# A nanobody against a Nevskiaceae ATP-dependent zinc protease

The nanobody covered a mixed surface on an ATP-dependent zinc protease from Nevskiaceae, whose sequence here may represent a single domain. On one side lay a loop bearing a glycine and an arginine, beside a helical proline. On the other, an acidic loop led into a strand carrying an isoleucine and a tryptophan. All structures and binding outcomes here came from computation, not from experiment.

Target sequence: MVLPALGWREWVSLPGLGIRQIKAKVDTGARTSAIHAVRIERPSPKRVRFAVRPLQKSTEEIWCEAELIDERWVSDSGGHRELRPVIHTPLILGPHRWQIEVTLTARDNMLFRMLLGRTALEDRYVVDPAASFLMGKRK

Starting nanobody (VHH) sequence: QVQLVESGGGLVRTGGSLRLSCAASGSSSDFANFKWYRQAPGLQREWIATIQPYGYVSYASSVEGRFTGSRENEETVYLYLNNLEPEDTAVYYCEVFPADTTDVYWGQGTQVTVSS

Backbone model:
Amino acid sequence: MVLPALGWREWVSLPGLGIRQIKAKVDTGARTSAIHAVRIERPSPKRVRFAVRPLQKSTEEIWCEAELIDERWVSDSGGHRELRPVIHTPLILGPHRWQIEVTLTARDNMLFRMLLGRTALEDRYVVDPAASFLMGKRK
Amino acid sequence: QVQLVESGGGLVRTGGSLRLSCAASGSSSDFANFKWYRQAPGLQREWIATIQPYGYVSYASSVEGRFTGSRENEETVYLYLNNLEPEDTAVYYCEVFPADTTDVYWGQGTQVTVSS
């Protein structure tokens, strides 16, 4: 079976979070996907509420809620550890829709609000490191 | 299939106010966010507000403090335009994004014209 190709960055939708478009970097160095949240709140032990700015040049904030599936220590490239909430949420990428596991990080990534890790991509895509937005342009 | 109807536009003098409405129909009440855009002659369409189901509203800096968005129910939102100026003259569009698709639905727009 021939797997479709992704560019090193793609537009995705997170319909369960009310996010129509967010630019994601494909990060094969990471196991689990991540979303940058400008604020993270715990209204209860099993719920997380967080704000995302999906578009880098916009002040639009989208408040999201999800069930807290887990909390996970994650190390960055500088060796700093962060305890991150973990959620499950549907992802739409091109014509495909599936559930992914995503960590929520408070650490700012100025260029990308979302990273796609290996568990989101394995057995689904190959990556063309020279291409961008193969699955569609921002609408 | 979703249908959107914007209304409430018209001609108003500088300093005036209008209330725009956007009503969605044709599907379940499973709409996540409503967004308001406007397009002035010769310019690109500009995002101005996003109204979430939980009552949160985000605004573009160009309208913050003058425009107020609100959500009446799952299918209807309003945009209150206050202290209108001639540069607010545009066609105002509503956009909705159902929770279960990536399809985007737009209304036909409602004209707002601000005279001096």

Residues are numbered sequentially along each chain, without an antibody numbering scheme. Every change was made in the binder, and each design was compared with the baseline, the best design up to that point.

## CDR2 and its neighbours

The first design combined Y56P and S58A in CDR2, and the predicted effect was negative. Binder Tyr56 had rested on target Trp63, while binder Ser58 had hydrogen-bonded to the backbone of target Glu61. Proline lacks an aromatic ring and alanine a hydroxyl, so either loss could have mattered. The variant could not be placed reliably on the target.

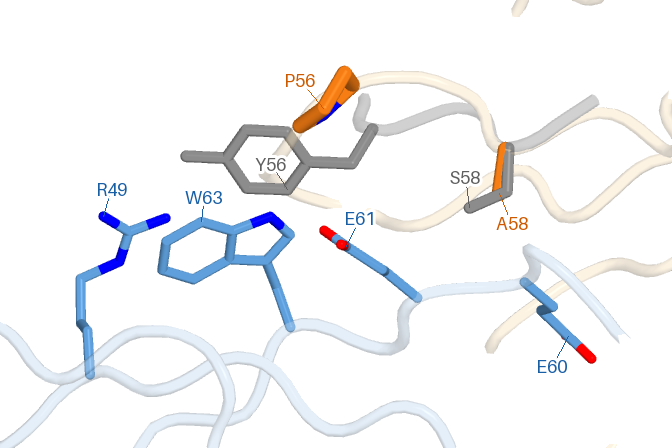
Y56P and S58A near target Arg49, Glu60, Glu61 and Trp63, with old side chains in gray, new ones in orange and target residues in blue. The close-ups each come from a single predicted structure, whose polar contacts are dashed; the text follows the consensus of the predictions, so the two can differ.

Y56S with S58N was predicted to be damaging. Both positions stayed polar, but serine offers little surface to target Trp63, and asparagine holds its hydrogen-bonding groups farther out than the serine that had reached target Glu61. These explanations remained inferences, since no dependable complex emerged.

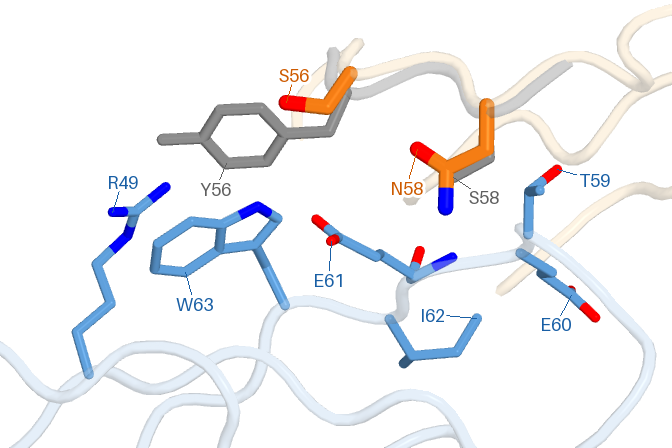
Y56S and S58N laid onto the baseline pose, near target Arg49, Glu61 and Trp63.

For D30S in CDR1 and Y54F in CDR2, the predicted effect was positive. Neither position touched the target consistently before or after, so the contacts did not explain the gain. The pair, which removed a negative charge and a ring hydroxyl, entered the baseline.

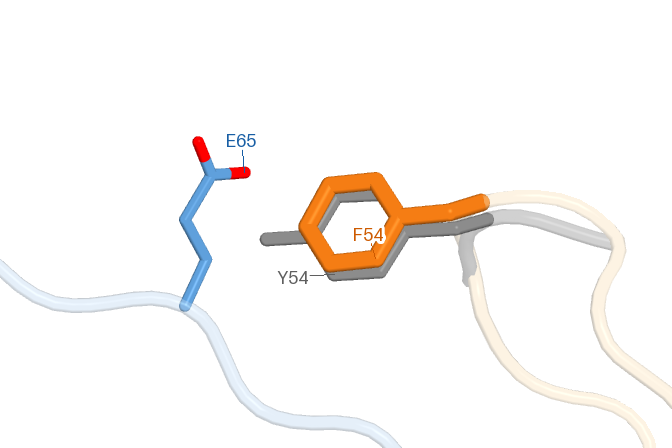
Y54F beside target Glu65.

## The arginine loop and the acidic loop

N33S in CDR1, together with V104Q in CDR3, was predicted to be severely damaging. Binder Asn33 had formed a hydrogen bond with the backbone of target Gly18, and binder Val104 had leaned against target Arg20. The pair shortened the first side chain and made the second longer and polar. The binding mode became uncertain, and neither change could be blamed individually.

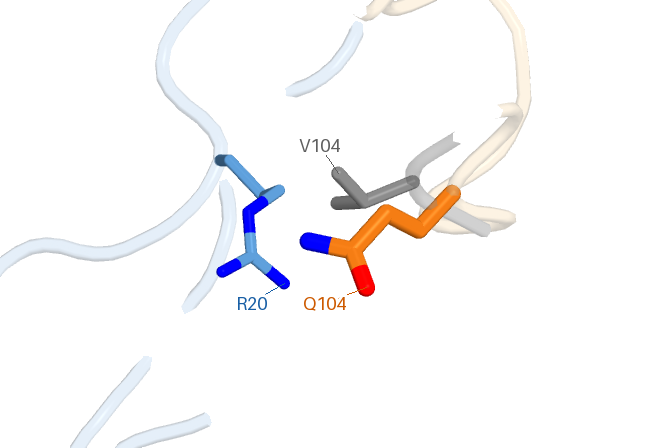
V104Q beside target Arg20.

The CDR2 changes T50K and Q52I had a strongly negative predicted effect. Binder Thr50 had both packed against and hydrogen-bonded to target Glu60. Binder Gln52 had lain against target Ile62 and Trp63, bonding to the latter's backbone. Lysine complements glutamate in charge but may have been too long for this spot, and an isoleucine side chain cannot form hydrogen bonds. The model found no convincing arrangement.

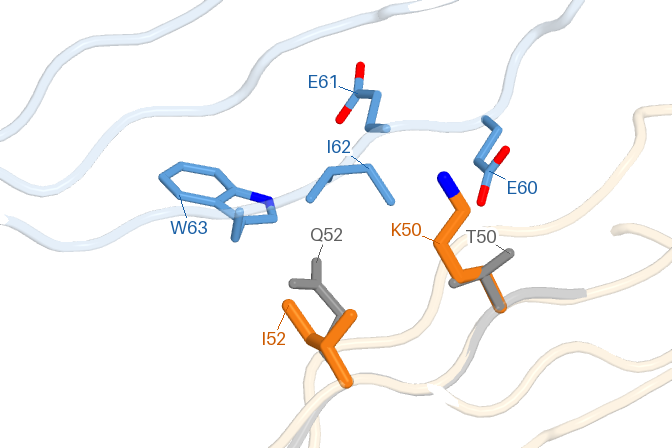
T50K and Q52I laid onto the baseline pose, near target Glu60, Ile62 and Trp63.

S58T alone was predicted to be highly damaging. Threonine keeps the hydroxyl with which binder Ser58 had bonded to the backbone of target Glu61, yet the complex could no longer be modelled with confidence. The added methyl group may have crowded the site or turned the hydroxyl away, suggesting that shape mattered as well as polarity.

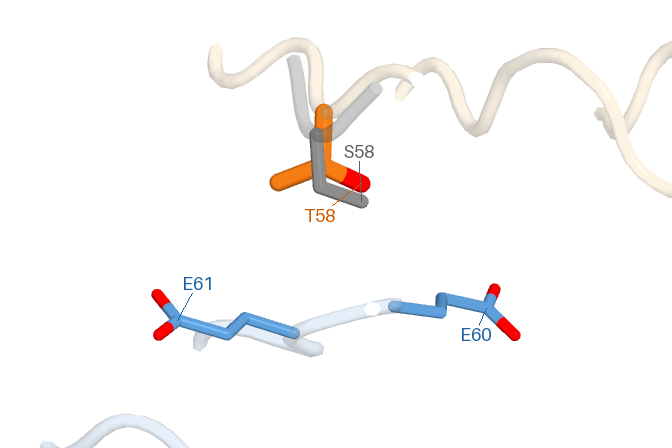
S58T near target Glu60 and Glu61.

When Y56F accompanied S58T, the predicted effect was again strongly negative. In this baseline, binder Tyr56 touched target Trp63 and Arg49 and hydrogen-bonded to the arginine, a bond that phenylalanine's ring cannot make. No reliable pose was obtained, but S58T had done that unaided, so the value of the tyrosine hydroxyl remained open.

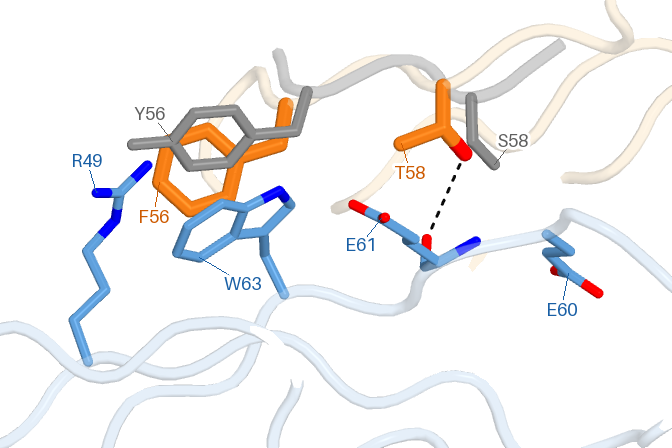
Y56F and S58T near target Arg49, Glu61 and Trp63.

A design carrying T50D and S58N was predicted to be very damaging. Aspartate put a negative charge where binder Thr50 had bonded to target Glu60, making repulsion plausible. Asparagine also replaced the small serine at the backbone of target Glu61. With the docking unresolved, the two effects could not be separated.

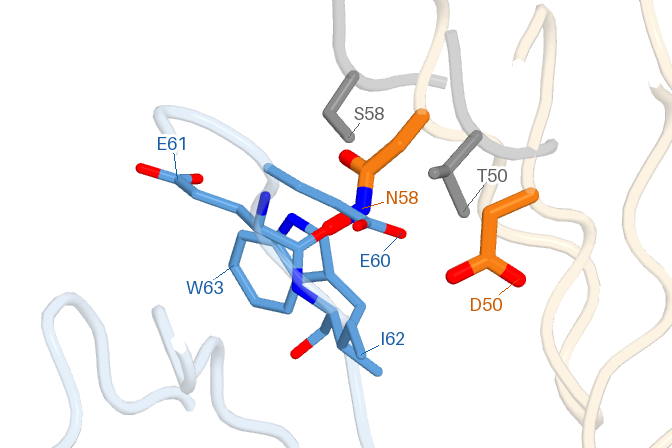
T50D and S58N near target Glu60, Glu61, Ile62 and Trp63.

Q52E in CDR2 and F97V in CDR3 gave a large negative predicted effect. Glutamate resembles glutamine in shape but lacks the amide hydrogen that binder Gln52 may have donated to the backbone of target Trp63. Binder Phe97 had spread across target Gly18, Ile19 and Arg20, an area valine would struggle to cover. This variant also lacked a trustworthy pose.

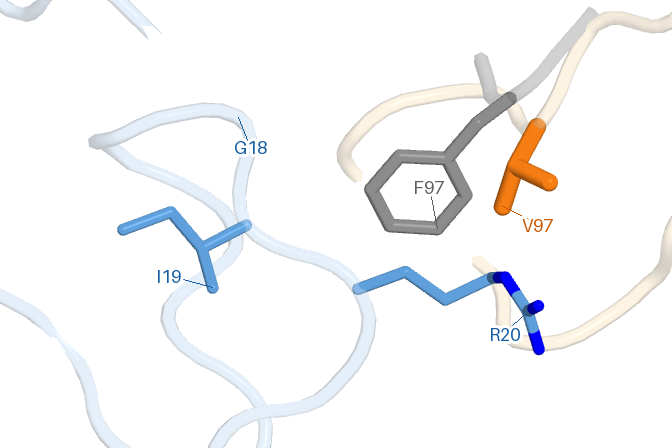
F97V laid onto the baseline pose, near target Gly18, Ile19 and Arg20.

Pairing Q52Y with S58A was predicted to be severely damaging. The original binder residues had hydrogen-bonded to the target backbone at Trp63 and Glu61, respectively. A bulky ring in place of the flexible amide, plus a missing hydroxyl, could have undone both bonds, although the prediction was too uncertain to show this.

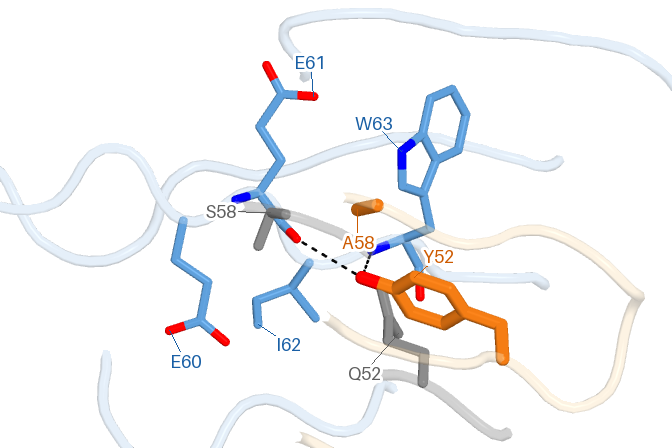
Q52Y and S58A near target Glu61, Ile62 and Trp63.

## The rim around Pro15 and Glu65

S28V in CDR1 and A99T in CDR3 were predicted to be advantageous. Binder position 28 made no lasting target contact with either side chain. Binder Ala99 had only grazed target Pro15, whereas Thr99 packed against it, and binder Phe97 picked up contact with the same proline. Better coverage of that nonpolar ring was a plausible explanation, though neither change was tested alone. Both were carried forward.

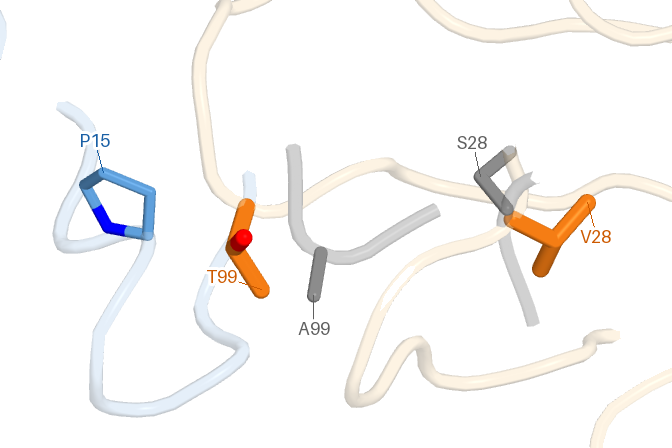
A99T and S28V, with target Pro15.

The next design introduced F31L in CDR1 and P53R in CDR2, with a positive predicted effect. Neither old residue had a consistent target contact. Binder Leu31 now brushed target Gly16, binder Arg53 just reached target Glu65, and binder Tyr56 gained packing against target Arg49. Arginine suits an acidic neighbour, but such light contacts explained the result only weakly. This became the baseline.

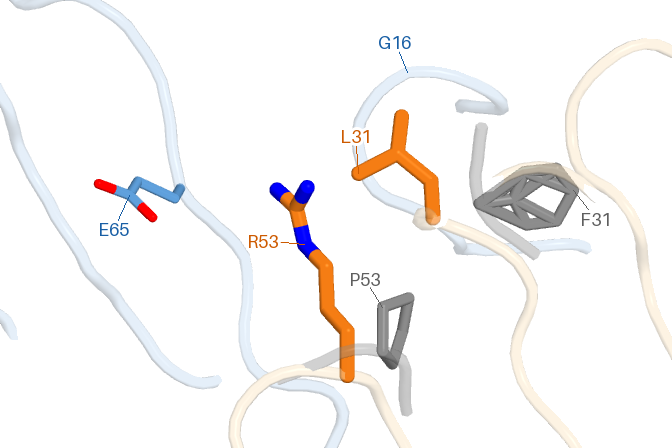
F31L and P53R, with target Gly16 and Glu65.

For Q52W with T99I, the predicted effect was strongly negative. Tryptophan brought a large, rigid ring system to where binder Gln52 had fitted against target Ile62 and bonded to the backbone of Trp63. Isoleucine enlarged binder Thr99, which by then only skimmed target Pro15 and Gly18. No credible pose resulted. Every replacement of Gln52 had fared badly, though always alongside another change.

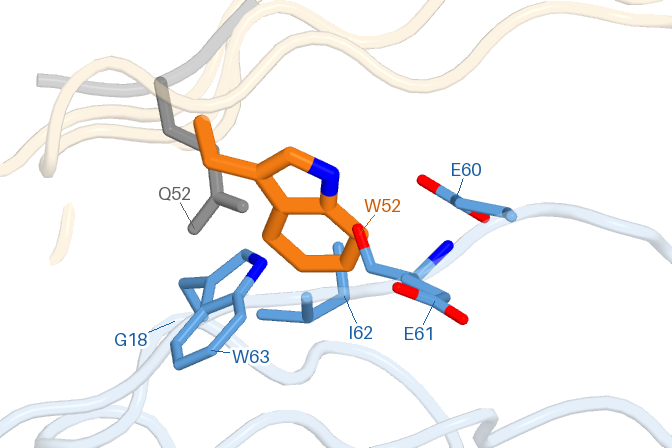
Q52W laid onto the baseline pose, near target Glu61, Ile62 and Trp63.

## Gly18 and the surrounding contacts

The single CDR1 change N33V was predicted to be highly advantageous. Binder Asn33 had hydrogen-bonded to the backbone of target Gly18, and Val33 packed against that residue instead. In CDR3, binder Asp100 regained a backbone hydrogen bond to target Arg97 that the starting design had made, and binder Thr102 formed one to target Arg20. Glycine leaves the main chain exposed, and a compact nonpolar side chain may have fitted it better than a polar one, letting CDR3 settle. Val33 joined the baseline.

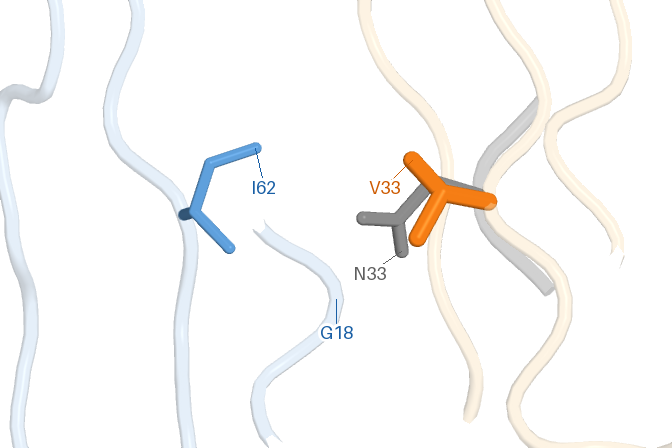
N33V near target Gly18 and Ile62.

S58T combined with T99V had a negative predicted effect. This time the pose held: binder Thr58 still touched target Glu61 but lacked serine's hydrogen bond to its backbone. Binder Val99 grazed target Pro15 and Gly18 as threonine had, while the bond from binder Asp100 to target Arg97 disappeared. The lost Glu61 bond fitted the earlier results for S58T, although T99V may have contributed.

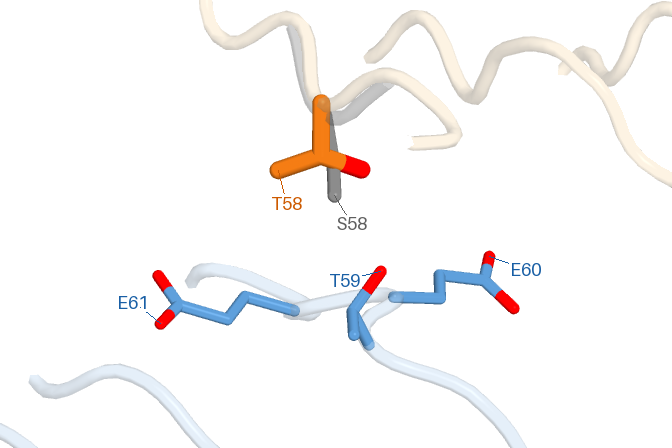
S58T near target Thr59, Glu60 and Glu61.

In CDR2, F54N and Y56R were predicted to be very damaging. Binder Phe54 had come to rest on target Glu65, a contact that asparagine did not maintain. Binder Tyr56 had hydrogen-bonded to target Arg49 and Glu65. Arginine preserved the packing on target Trp63 but lost both bonds and placed a positive charge close to Arg49. Lost contacts and repulsion probably both played a part.

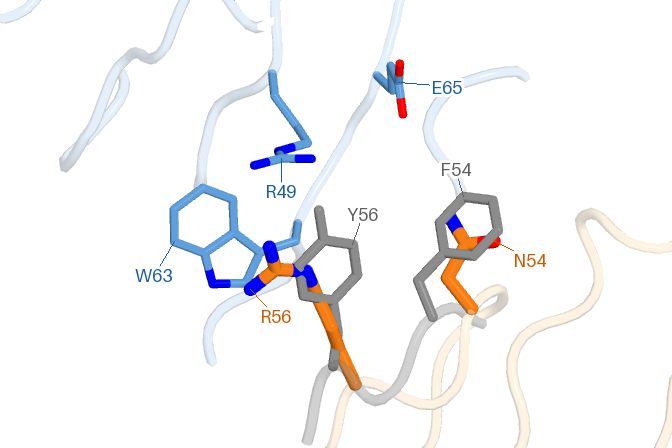
F54N and Y56R near target Arg49, Trp63 and Glu65.

V104A in CDR3 was predicted to be tolerated, with no clear difference from the baseline. Alanine still packed against target Arg20, and binder Glu95 recovered a salt bridge to that arginine seen in the starting design. The full bulk of valine thus appeared unnecessary. The change was not carried forward.

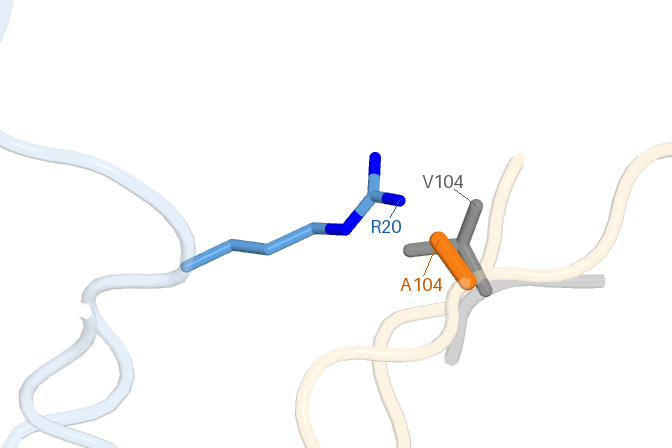
V104A beside target Arg20.

## The whole interface

The best design overall was the one completed by N33V. It carried S28V, D30S, F31L, N33V, P53R, Y54F and A99T, had a confidently modelled interface, and was predicted to bind far better than the starting nanobody.

Final nanobody sequence: QVQLVESGGGLVRTGGSLRLSCAASGSVSSLAVFKWYRQAPGLQREWIATIQRFGYVSYASSVEGRFTGSRENEETVYLYLNNLEPEDTAVYYCEVFPTDTTDVYWGQGTQVTVSS

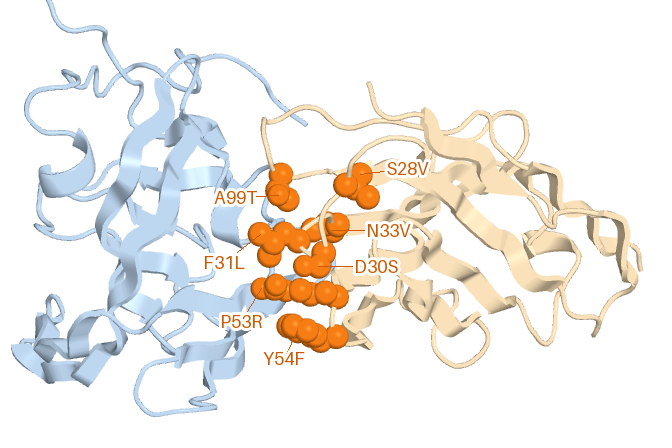
The final complex, with the target in pale blue, the binder in pale orange and side chains that differ from the start as orange spheres.

Along the target's acidic loop and strand, the predictions favored closely fitted polar side chains. Binder Thr50 bonded to target Glu60, supported by a salt bridge from binder Lys35 and packing from binder Trp47. Binder Ser58 and Gln52 bonded to the target backbone at Glu61 and Trp63. Aromatic residues suited the adjoining surface, with binder Tyr56 covering target Trp63 and bonding to Arg49 and Glu65, and binder Phe54 resting on Glu65.

Around target Pro15 to Arg20, the predictions favored nonpolar coverage: a compact valine at binder position 33 and the broad ring of binder Phe97. Binder Asp100 and Thr102 added backbone hydrogen bonds to target Arg97 and Arg20, while either valine or alanine served at binder position 104.

The clearest thing to avoid was replacing binder Ser58, even with threonine. On the weaker evidence of paired changes, the predictions also disfavored replacing binder Gln52, putting a charge at binder position 50, shrinking binder Phe97, or bringing a positive charge up to target Arg49.